# Antibody replacements at a mixed polar and hydrophobic site on a DUF4176 protein

This site on the DUF4176 domain-containing protein of *Aggregatibacter kilianii* posed a problem of mixed chemistry. Leucines and valines lay among lysines and glutamates across helix, strand and loop, so an antibody Fv had to cover hydrophobic surface while leaving charges paired or solvated. All structures here were modeled, and every effect on binding is a prediction drawn from them rather than a measurement.

Target sequence: MLPLGSVVRLKDSIENAKLLIIARLVVVERDGVEGYFEYAACPHAIGANEKVFFYFNEEDILHIYFKGYVDEIELELNQLHEDTIRKTKLPRLKIRK

Starting Fv: VH: QVQLVQSGAEVKKPGSSVKVSCKASGGTSSNIDISWVRQAPGQGLEWMGWINASDGKINYAQKFQGRVIITADESSNTAYMELNSLKSEDTAVYYCAKERDYYDSGDYSSSGRGFAIWGQGTMVTVSS VL: DIVLTQTPLSLPVSLGDQASISCRSSQSLLHQSIPTYYHWYLQKPGQSPKLLIYKTSKRASGVPDRFSGSGSGTDFTLKISRVEAEDLGVYFCSQEDMTGTTTFGAGTKLELK

Co-folded model of the target and the binder:
């Protein structure tokens, strides 16, 4: 998984938008289904001021402009998150068309 | 509306194994998603693990890893918990439990609802 | 390993009293990156546990509104606004993460003075 603070662009983005990853393993309810996304992001230029978040998975990423900060704690988090994904009761949600 | 009915009490010797059954009935759900929780006399609750038979996922509590085997039989709507190498400390009431199904409530959450439905408990006594 | 610490362990009351039970999780900041849910159960003598509150503040079906749950982070509280005789027993908090891994507190015995 990408670190927090990574800046990405999604596939099929209408407006070449740059998204800042601010959360991982995010639980949401959509159309009556509770599940998770691997990432949540906000627009890079605006940040989280309006609390507008984009939810997506690794497969939805077209380009990585910047990879966030990585240290020993980030490596532990990656292992913890991989273990969690393997064991989770929740379905992985997919982005809307 | 779902009920969980467990097998009867058992008396076991140290070093043996026990297998407790938990049959689900009365629901509209075809999924077996069952957790096992035990309670030693006068003690608190201790989660042992869970199974979801529909996707084959199993998760064991670290304390019981290597001693517990949780299985399910979808054709009979029955889950099983087997505990091996029994010790006197394993004397407890063993419960099966599940989250509530909400097919007609409009709430489709698949987790995080807590254990709303419990079996009656199975007393397992380990004594020499 | 995660430990849920309940306080008090024993809570003597008179009928009609307010009651408050606290639950604190030892979950690390690192492990808090994983979605986690908190629940409350009541166990009466000779009975299976009964779900009272799930996801911090949601009452289970048939639970009276004198029961309320609150909290955030790793600190959670169950309150009973007016204790009735049927409320006596042992209260357990629990923590469940998105893998279904569950931990219970040691329990709080609500009993008459």
């Amino acid at each position: 998984m990408l670190p927090l603070g990574s800046v990405v662009r999604l596939k099929d983005s209408i407006e070449n938008a740059k998204l800042l990853i601010i959360a991982r393993l995010v639980v949401v309810e959509r159309d009556g289904v509770e599940g998770y996304f691997e990432y949540a992001a906000c627009p890079h230029a605006i940040g989280a001021n309006e609390k507008v978040f984009f939810y997506f998975n690794e497969e939805d990423i077209l380009h990585i402009y910047f990879k966030g900060y990585v240290d020993e704690i980030e490596l532990e988090l990656n292992q913890l998150h991989e273990d969690t994904i393997r064991k989770t009761k929740l379905p992985r949600l997919k982005i809307r068309k | 509306q779902v009920q969980l009915v467990q097998s009867g009490a058992e008396v076991k010797k140290p070093g043996s194994s026990v297998k407790v059954s938990c049959k689900a009935s009365g629901g509209t759900s075809s999924n077996i998603d069952i957790s096992w929780v035990r309670q030693a006399p006068g003690q608190g609750l201790e989660w042992m693990g869970w199974i979801n038979a529909s996707d084959g996922k199993i998760n064991y509590a670290q304390k019981f890893q290597g001693r517990v085997i949780i299985t399910a039989d979808e054709s009979s709507n029955t889950a099983y918990m087997e505990l091996n190498s029994l010790k006197s400390e394993d004397t407890a009431v063993y419960y099966c439990a599940k989250e509530r199904d909400y097919y007609d409530s409009g709430d489709y959450s698949s987790s995080g609802r807590g254990f709303a439905i419990w079996g009656q408990g199975t007393m397992v006594t380990v004594s020499s | 390993d995660i430990v849920l610490t309940q306080t008090p362990l024993s809570l003597p009351v008179s009928l009609g009293d307010q009651a408050s039970i606290s639950c604190r999780s030892s979950q690390s900041l690192l492990h808090q990156s994983i979605p986690t849910y908190y629940h409350w159960y009541l166990q009466k003598p000779g009975q299976s546990p009964k779900l009272l509150i799930y996801k911090t503040s949601k009452r289970a079906s048939g639970v009276p509104d004198r029961f309320s749950g609150s909290g955030s982070g790793t600190d959670f509280t169950l309150k009973i606004s007016r204790v009735e005789a049927e409320d006596l027993g042992v209260y357990f908090c629990s923590q469940e993460d998105m893998t279904g891994t569950t931990t219970f507190g040691a329990g709080t015995k609500l009993e008459l003075k």

Antibody residues are labeled heavy or light and numbered sequentially along each chain.

## 1. Heavy D104Y + S109Y + R113Q

This candidate was predicted to boost binding over the starting design and became the incumbent. Heavy D104 had made no stable contact, and heavy S109 had only grazed target E34. Now heavy Y104 lay against target V33, P91 and L93, and heavy Y109 covered target L90 and P91. Heavy Q113 brushed target E34, where the arginine had lacked a partner.

Heavy Y102 also gained contact with target P91 and a hydrogen bond to the target E34 backbone, while light Y37 hydrogen-bonded to the same glutamate. Burial of hydrophobic surface by the rings plausibly helped, but this comparison could not apportion credit.

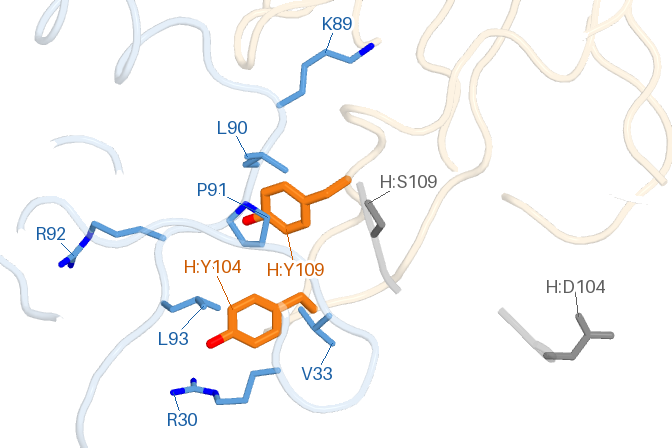
Heavy D104Y + S109Y near target V33, L90, P91 and L93, with the old binder overlaid on the new pose, old side chains gray, new ones orange and target residues blue. Only one of the repeated predictions is pictured each time, with dashes for its possible hydrogen bonds; the discussion ignores those that don't recur across predictions.

## 2. Heavy Y109D

Heavy Y109D was expected to reduce affinity. The aspartate gave up target L90 and P91 for a glancing touch on target E34, and the contacts recently gained by heavy Y102 and light Y37 disappeared. A short, charged side chain was probably a poor cover for this nonpolar patch.

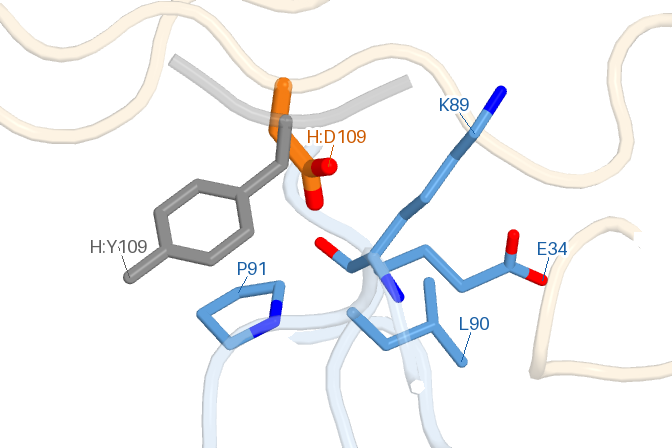
Heavy Y109D with target E34, K89, L90 and P91.

## 3. Heavy E99D

Predicted binding was about the same with heavy E99D, so the incumbent stayed. Either acid formed a salt bridge with target K89. That lysine exchanged heavy D33 for light E96 as another partner, while heavy S111 lost contact with target K89 and L90. The surrounding acids appeared able to stand in for one another.

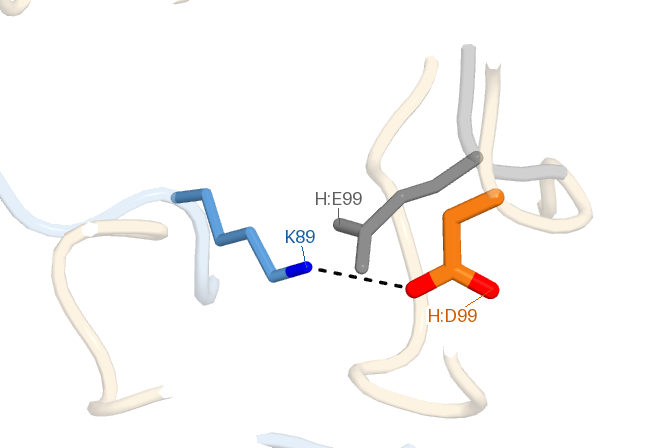
Heavy E99D beside target K89.

## 4. Light S33K

Light S33K came out behind in the prediction. The serine had hydrogen-bonded to target H81, whereas the lysine bonded to it through its own backbone and leaned against target L77. The added nonpolar contact apparently did not make up for losing a small polar side chain beside the histidine.

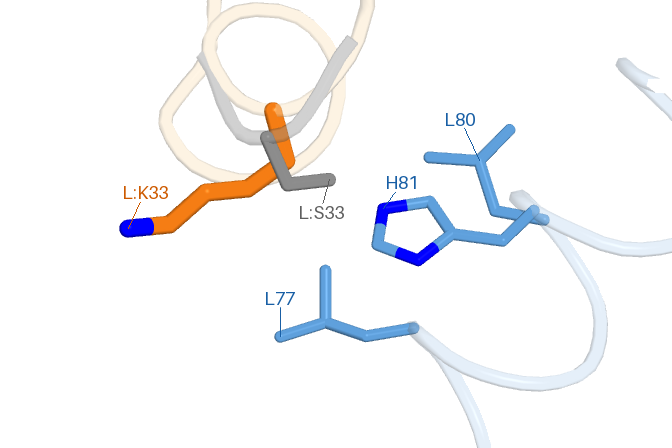
Light S33K near target L77, L80 and H81.

## 5. Heavy Y109L

Heavy Y109L was predicted to destabilize the complex. Unlike the tyrosine on target L90 and P91, leucine found no lasting contact, and heavy Y102 and light Y37 lost the same interactions as with aspartate. Hydrophobicity alone therefore seemed insufficient, and the tyrosine's reach or flat ring probably mattered.

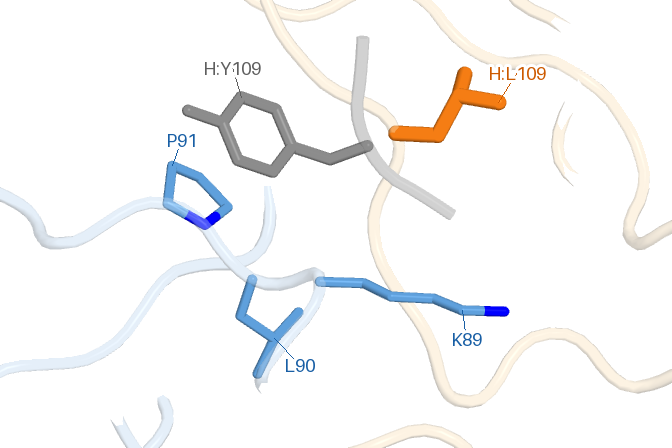
Heavy Y109L with target K89, L90 and P91.

## 6. Heavy S111G

Heavy S111G was expected to enhance affinity and was carried forward. Serine had rested against target K89 and L90, which glycine only skimmed, but light Y37 now reached target L90. Removing the side chain may have relieved crowding or allowed a more favorable backbone shape in CDR-H3.

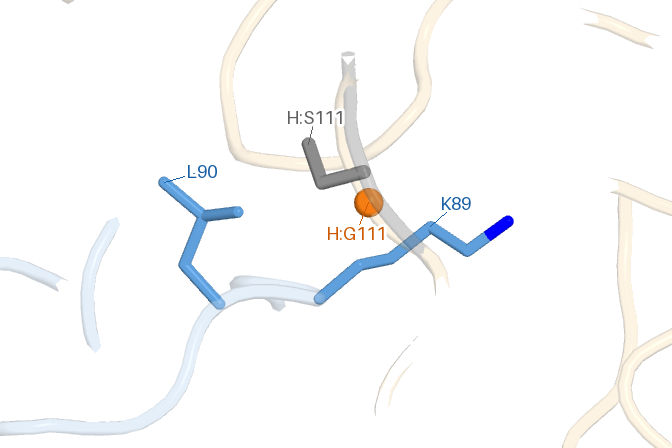
Heavy S111G beside target K89 and L90.

## 7. Light P35K

The candidate bearing light P35K came out ahead in the prediction and became the incumbent. Proline had touched target L25 and V27, while lysine kept only the valine. Light M98 gained target V27 but lost its packing against target T88, and light Y37 slipped off target L90.

No new salt bridge appeared, and the contacts did not clearly explain the gain. One possibility was that releasing proline's backbone constraint let CDR-L1 settle differently.

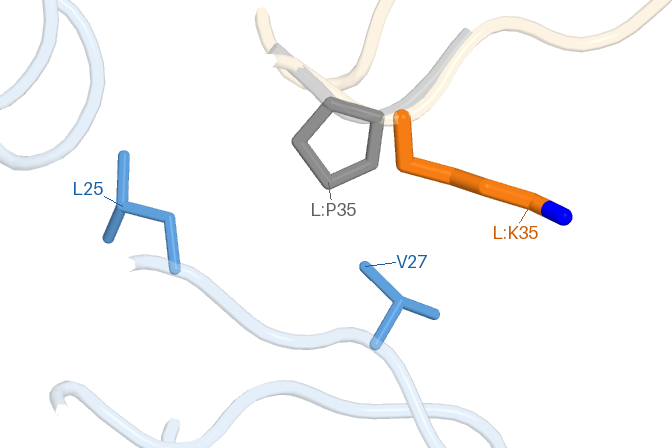
Light P35K with target L25 and V27.

## 8. Light Y37H

Light Y37H was predicted to diminish binding. Both rings lay against target E34 and hydrogen-bonded to it, so no lost contact accounted for the result. Tyrosine's longer reach may have given the bond better geometry.

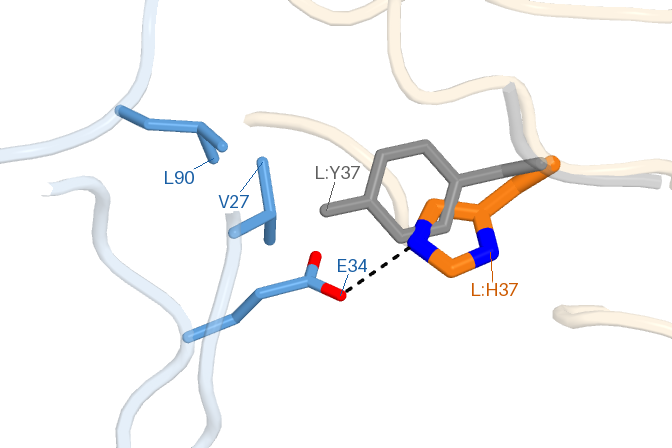
Light Y37H near target V27, E34 and L90.

## 9. Heavy S105D

Expected affinity hardly moved with heavy S105D, which was not kept. The serine had no consistent partner, while the aspartate formed a salt bridge with target K94. The cost of desolvating the charges and restraining the lysine may have canceled the attraction.

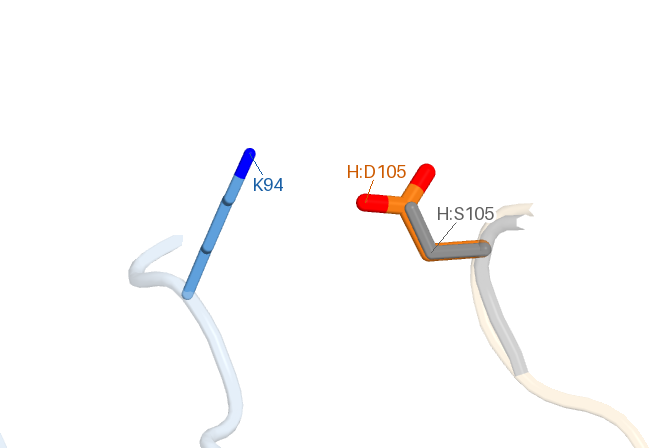
Heavy S105D beside target K94.

## 10. Light Y38R

Light Y38R finished level with the incumbent in the prediction and was set aside. Neither residue engaged the target steadily, which probably explained why such different chemistry was tolerated.

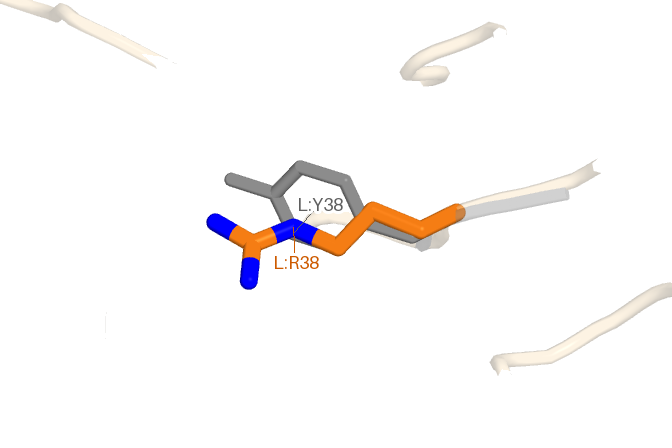
Light Y38R, with no target residue near enough to draw.

## 11. Heavy E99D + heavy D107R + light K35P

This combination was expected to be a far weaker binder. Heavy D99 lost the glutamate's faint contact with target K89, and heavy position 107 had no stable partner before or after. Light P35 regained target L25 alongside V27. Light M98 shifted from target V27 toward L25 and T88, and light Y37 lost its packing against target E34.

Restoring proline undid a favorable replacement and probably contributed. However, heavy E99D had been neutral only in an earlier background, and heavy D107R was never tested alone, so the large loss could not be assigned to one replacement.

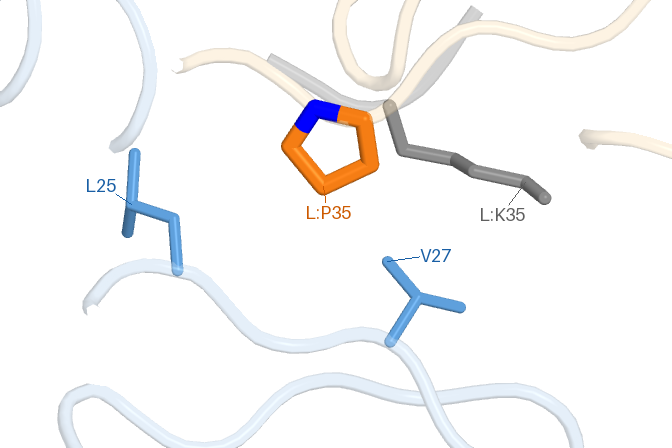
Light K35P with target L25 and V27.

## 12. Heavy R100K

Heavy R100K left predicted binding essentially unchanged, and the incumbent stood. The replacement preserved the positive charge at a position where neither side chain held on to the target.

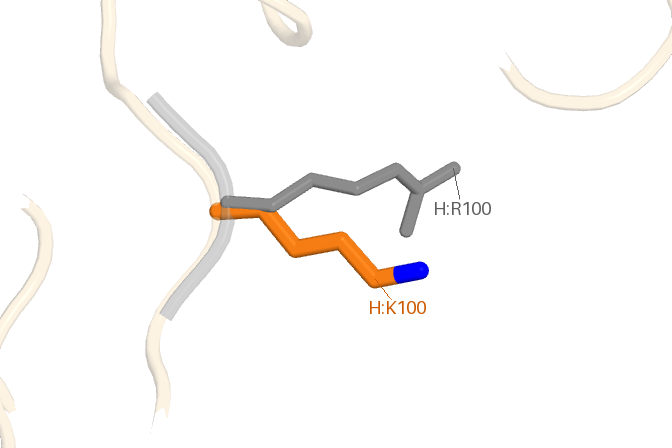
Heavy R100K, with no target residue within drawing range.

## 13. Light M98F

Light M98F was predicted to destabilize the complex greatly. Methionine had nestled among target V27, Y36, T84 and L90, with its backbone hydrogen-bonded to target T88 and to the backbone of target K89. Phenylalanine retained all of this and added target L25, so the contacts alone did not explain the penalty. A rigid, bulky ring may have fitted poorly where flexible methionine could adapt.

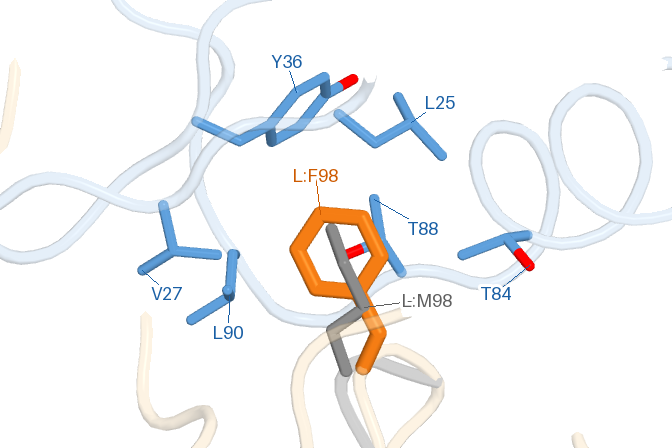
Light M98F among target L25, V27, Y36, T84, T88 and L90.

## 14. Heavy S54N

With heavy S54N, expected affinity stayed about the same, and serine was retained. Neither small polar residue made a persistent target contact from this CDR-H2 position.

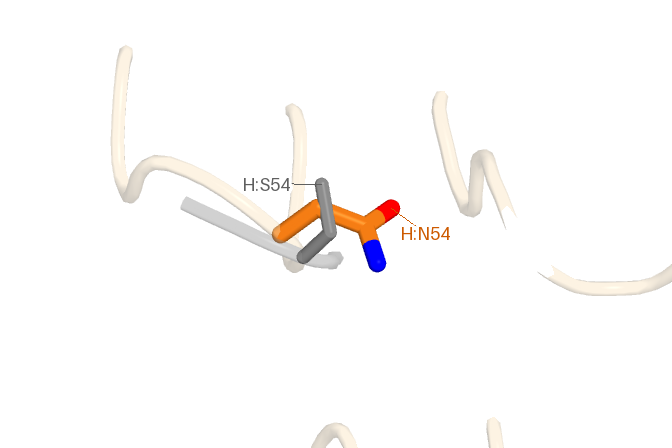
Heavy S54N, with no target residue close enough to show.

## 15. Heavy Y104D

The reversion heavy Y104D was predicted to diminish binding. Aspartate abandoned target V33, P91 and L93. Heavy Y102 also lost target P91 and its bond to the target E34 backbone, and heavy Y109 lost target L90. This isolated a contribution from heavy Y104 and suggested that the tyrosines supported one another's placement.

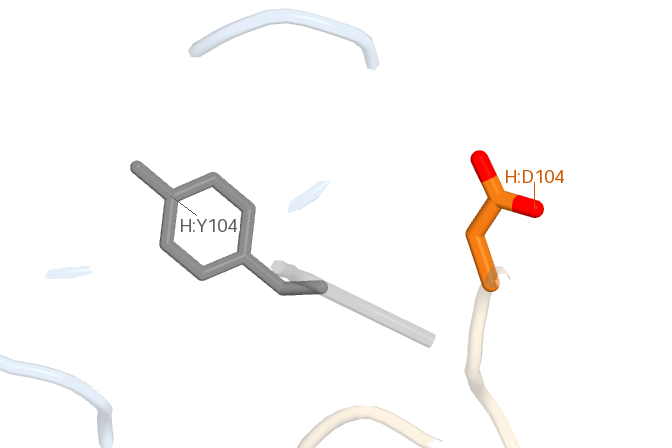
Heavy Y104D, with the old binder overlaid on the new pose and no target residue near enough to draw.

## The final design

The best design carried heavy D104Y + S109Y + S111G + R113Q and light P35K. It was expected to be a far stronger binder than the starting Fv, and its interface was modeled with confidence.

Final Fv: VH: QVQLVQSGAEVKKPGSSVKVSCKASGGTSSNIDISWVRQAPGQGLEWMGWINASDGKINYAQKFQGRVIITADESSNTAYMELNSLKSEDTAVYYCAKERDYYYSGDYYSGGQGFAIWGQGTMVTVSS VL: DIVLTQTPLSLPVSLGDQASISCRSSQSLLHQSIKTYYHWYLQKPGQSPKLLIYKTSKRASGVPDRFSGSGSGTDFTLKISRVEAEDLGVYFCSQEDMTGTTTFGAGTKLELK

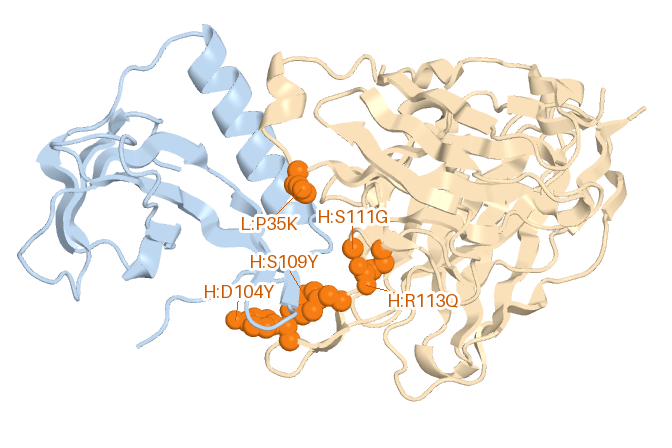
The whole final complex, with the target pale blue, the binder pale orange and side chains that differ from the start as orange spheres.

## What this target wants

The predictions favored tyrosines at heavy 104 and 109, which joined heavy Y102 over target V33, L90, P91 and L93. They preferred flexible methionine at light 98, tyrosine at light 37 against target E34, and serine at light 33 beside target H81. Glycine at heavy 111 and lysine at light 35 were also favored, perhaps for backbone freedom. Salt bridges from heavy D33 to target K89 and from light K55 to target E34 were present, though neither position was varied, and heavy Q113 was never tested separately.

The predictions disfavored aspartate at heavy 104 or 109, leucine at heavy 109, lysine at light 33, proline at light 35, histidine at light 37 and especially phenylalanine at light 98. An added salt bridge to target K94 brought no predicted benefit. Overall, fitting the hydrophobic patches appeared to matter more than accumulating contacts.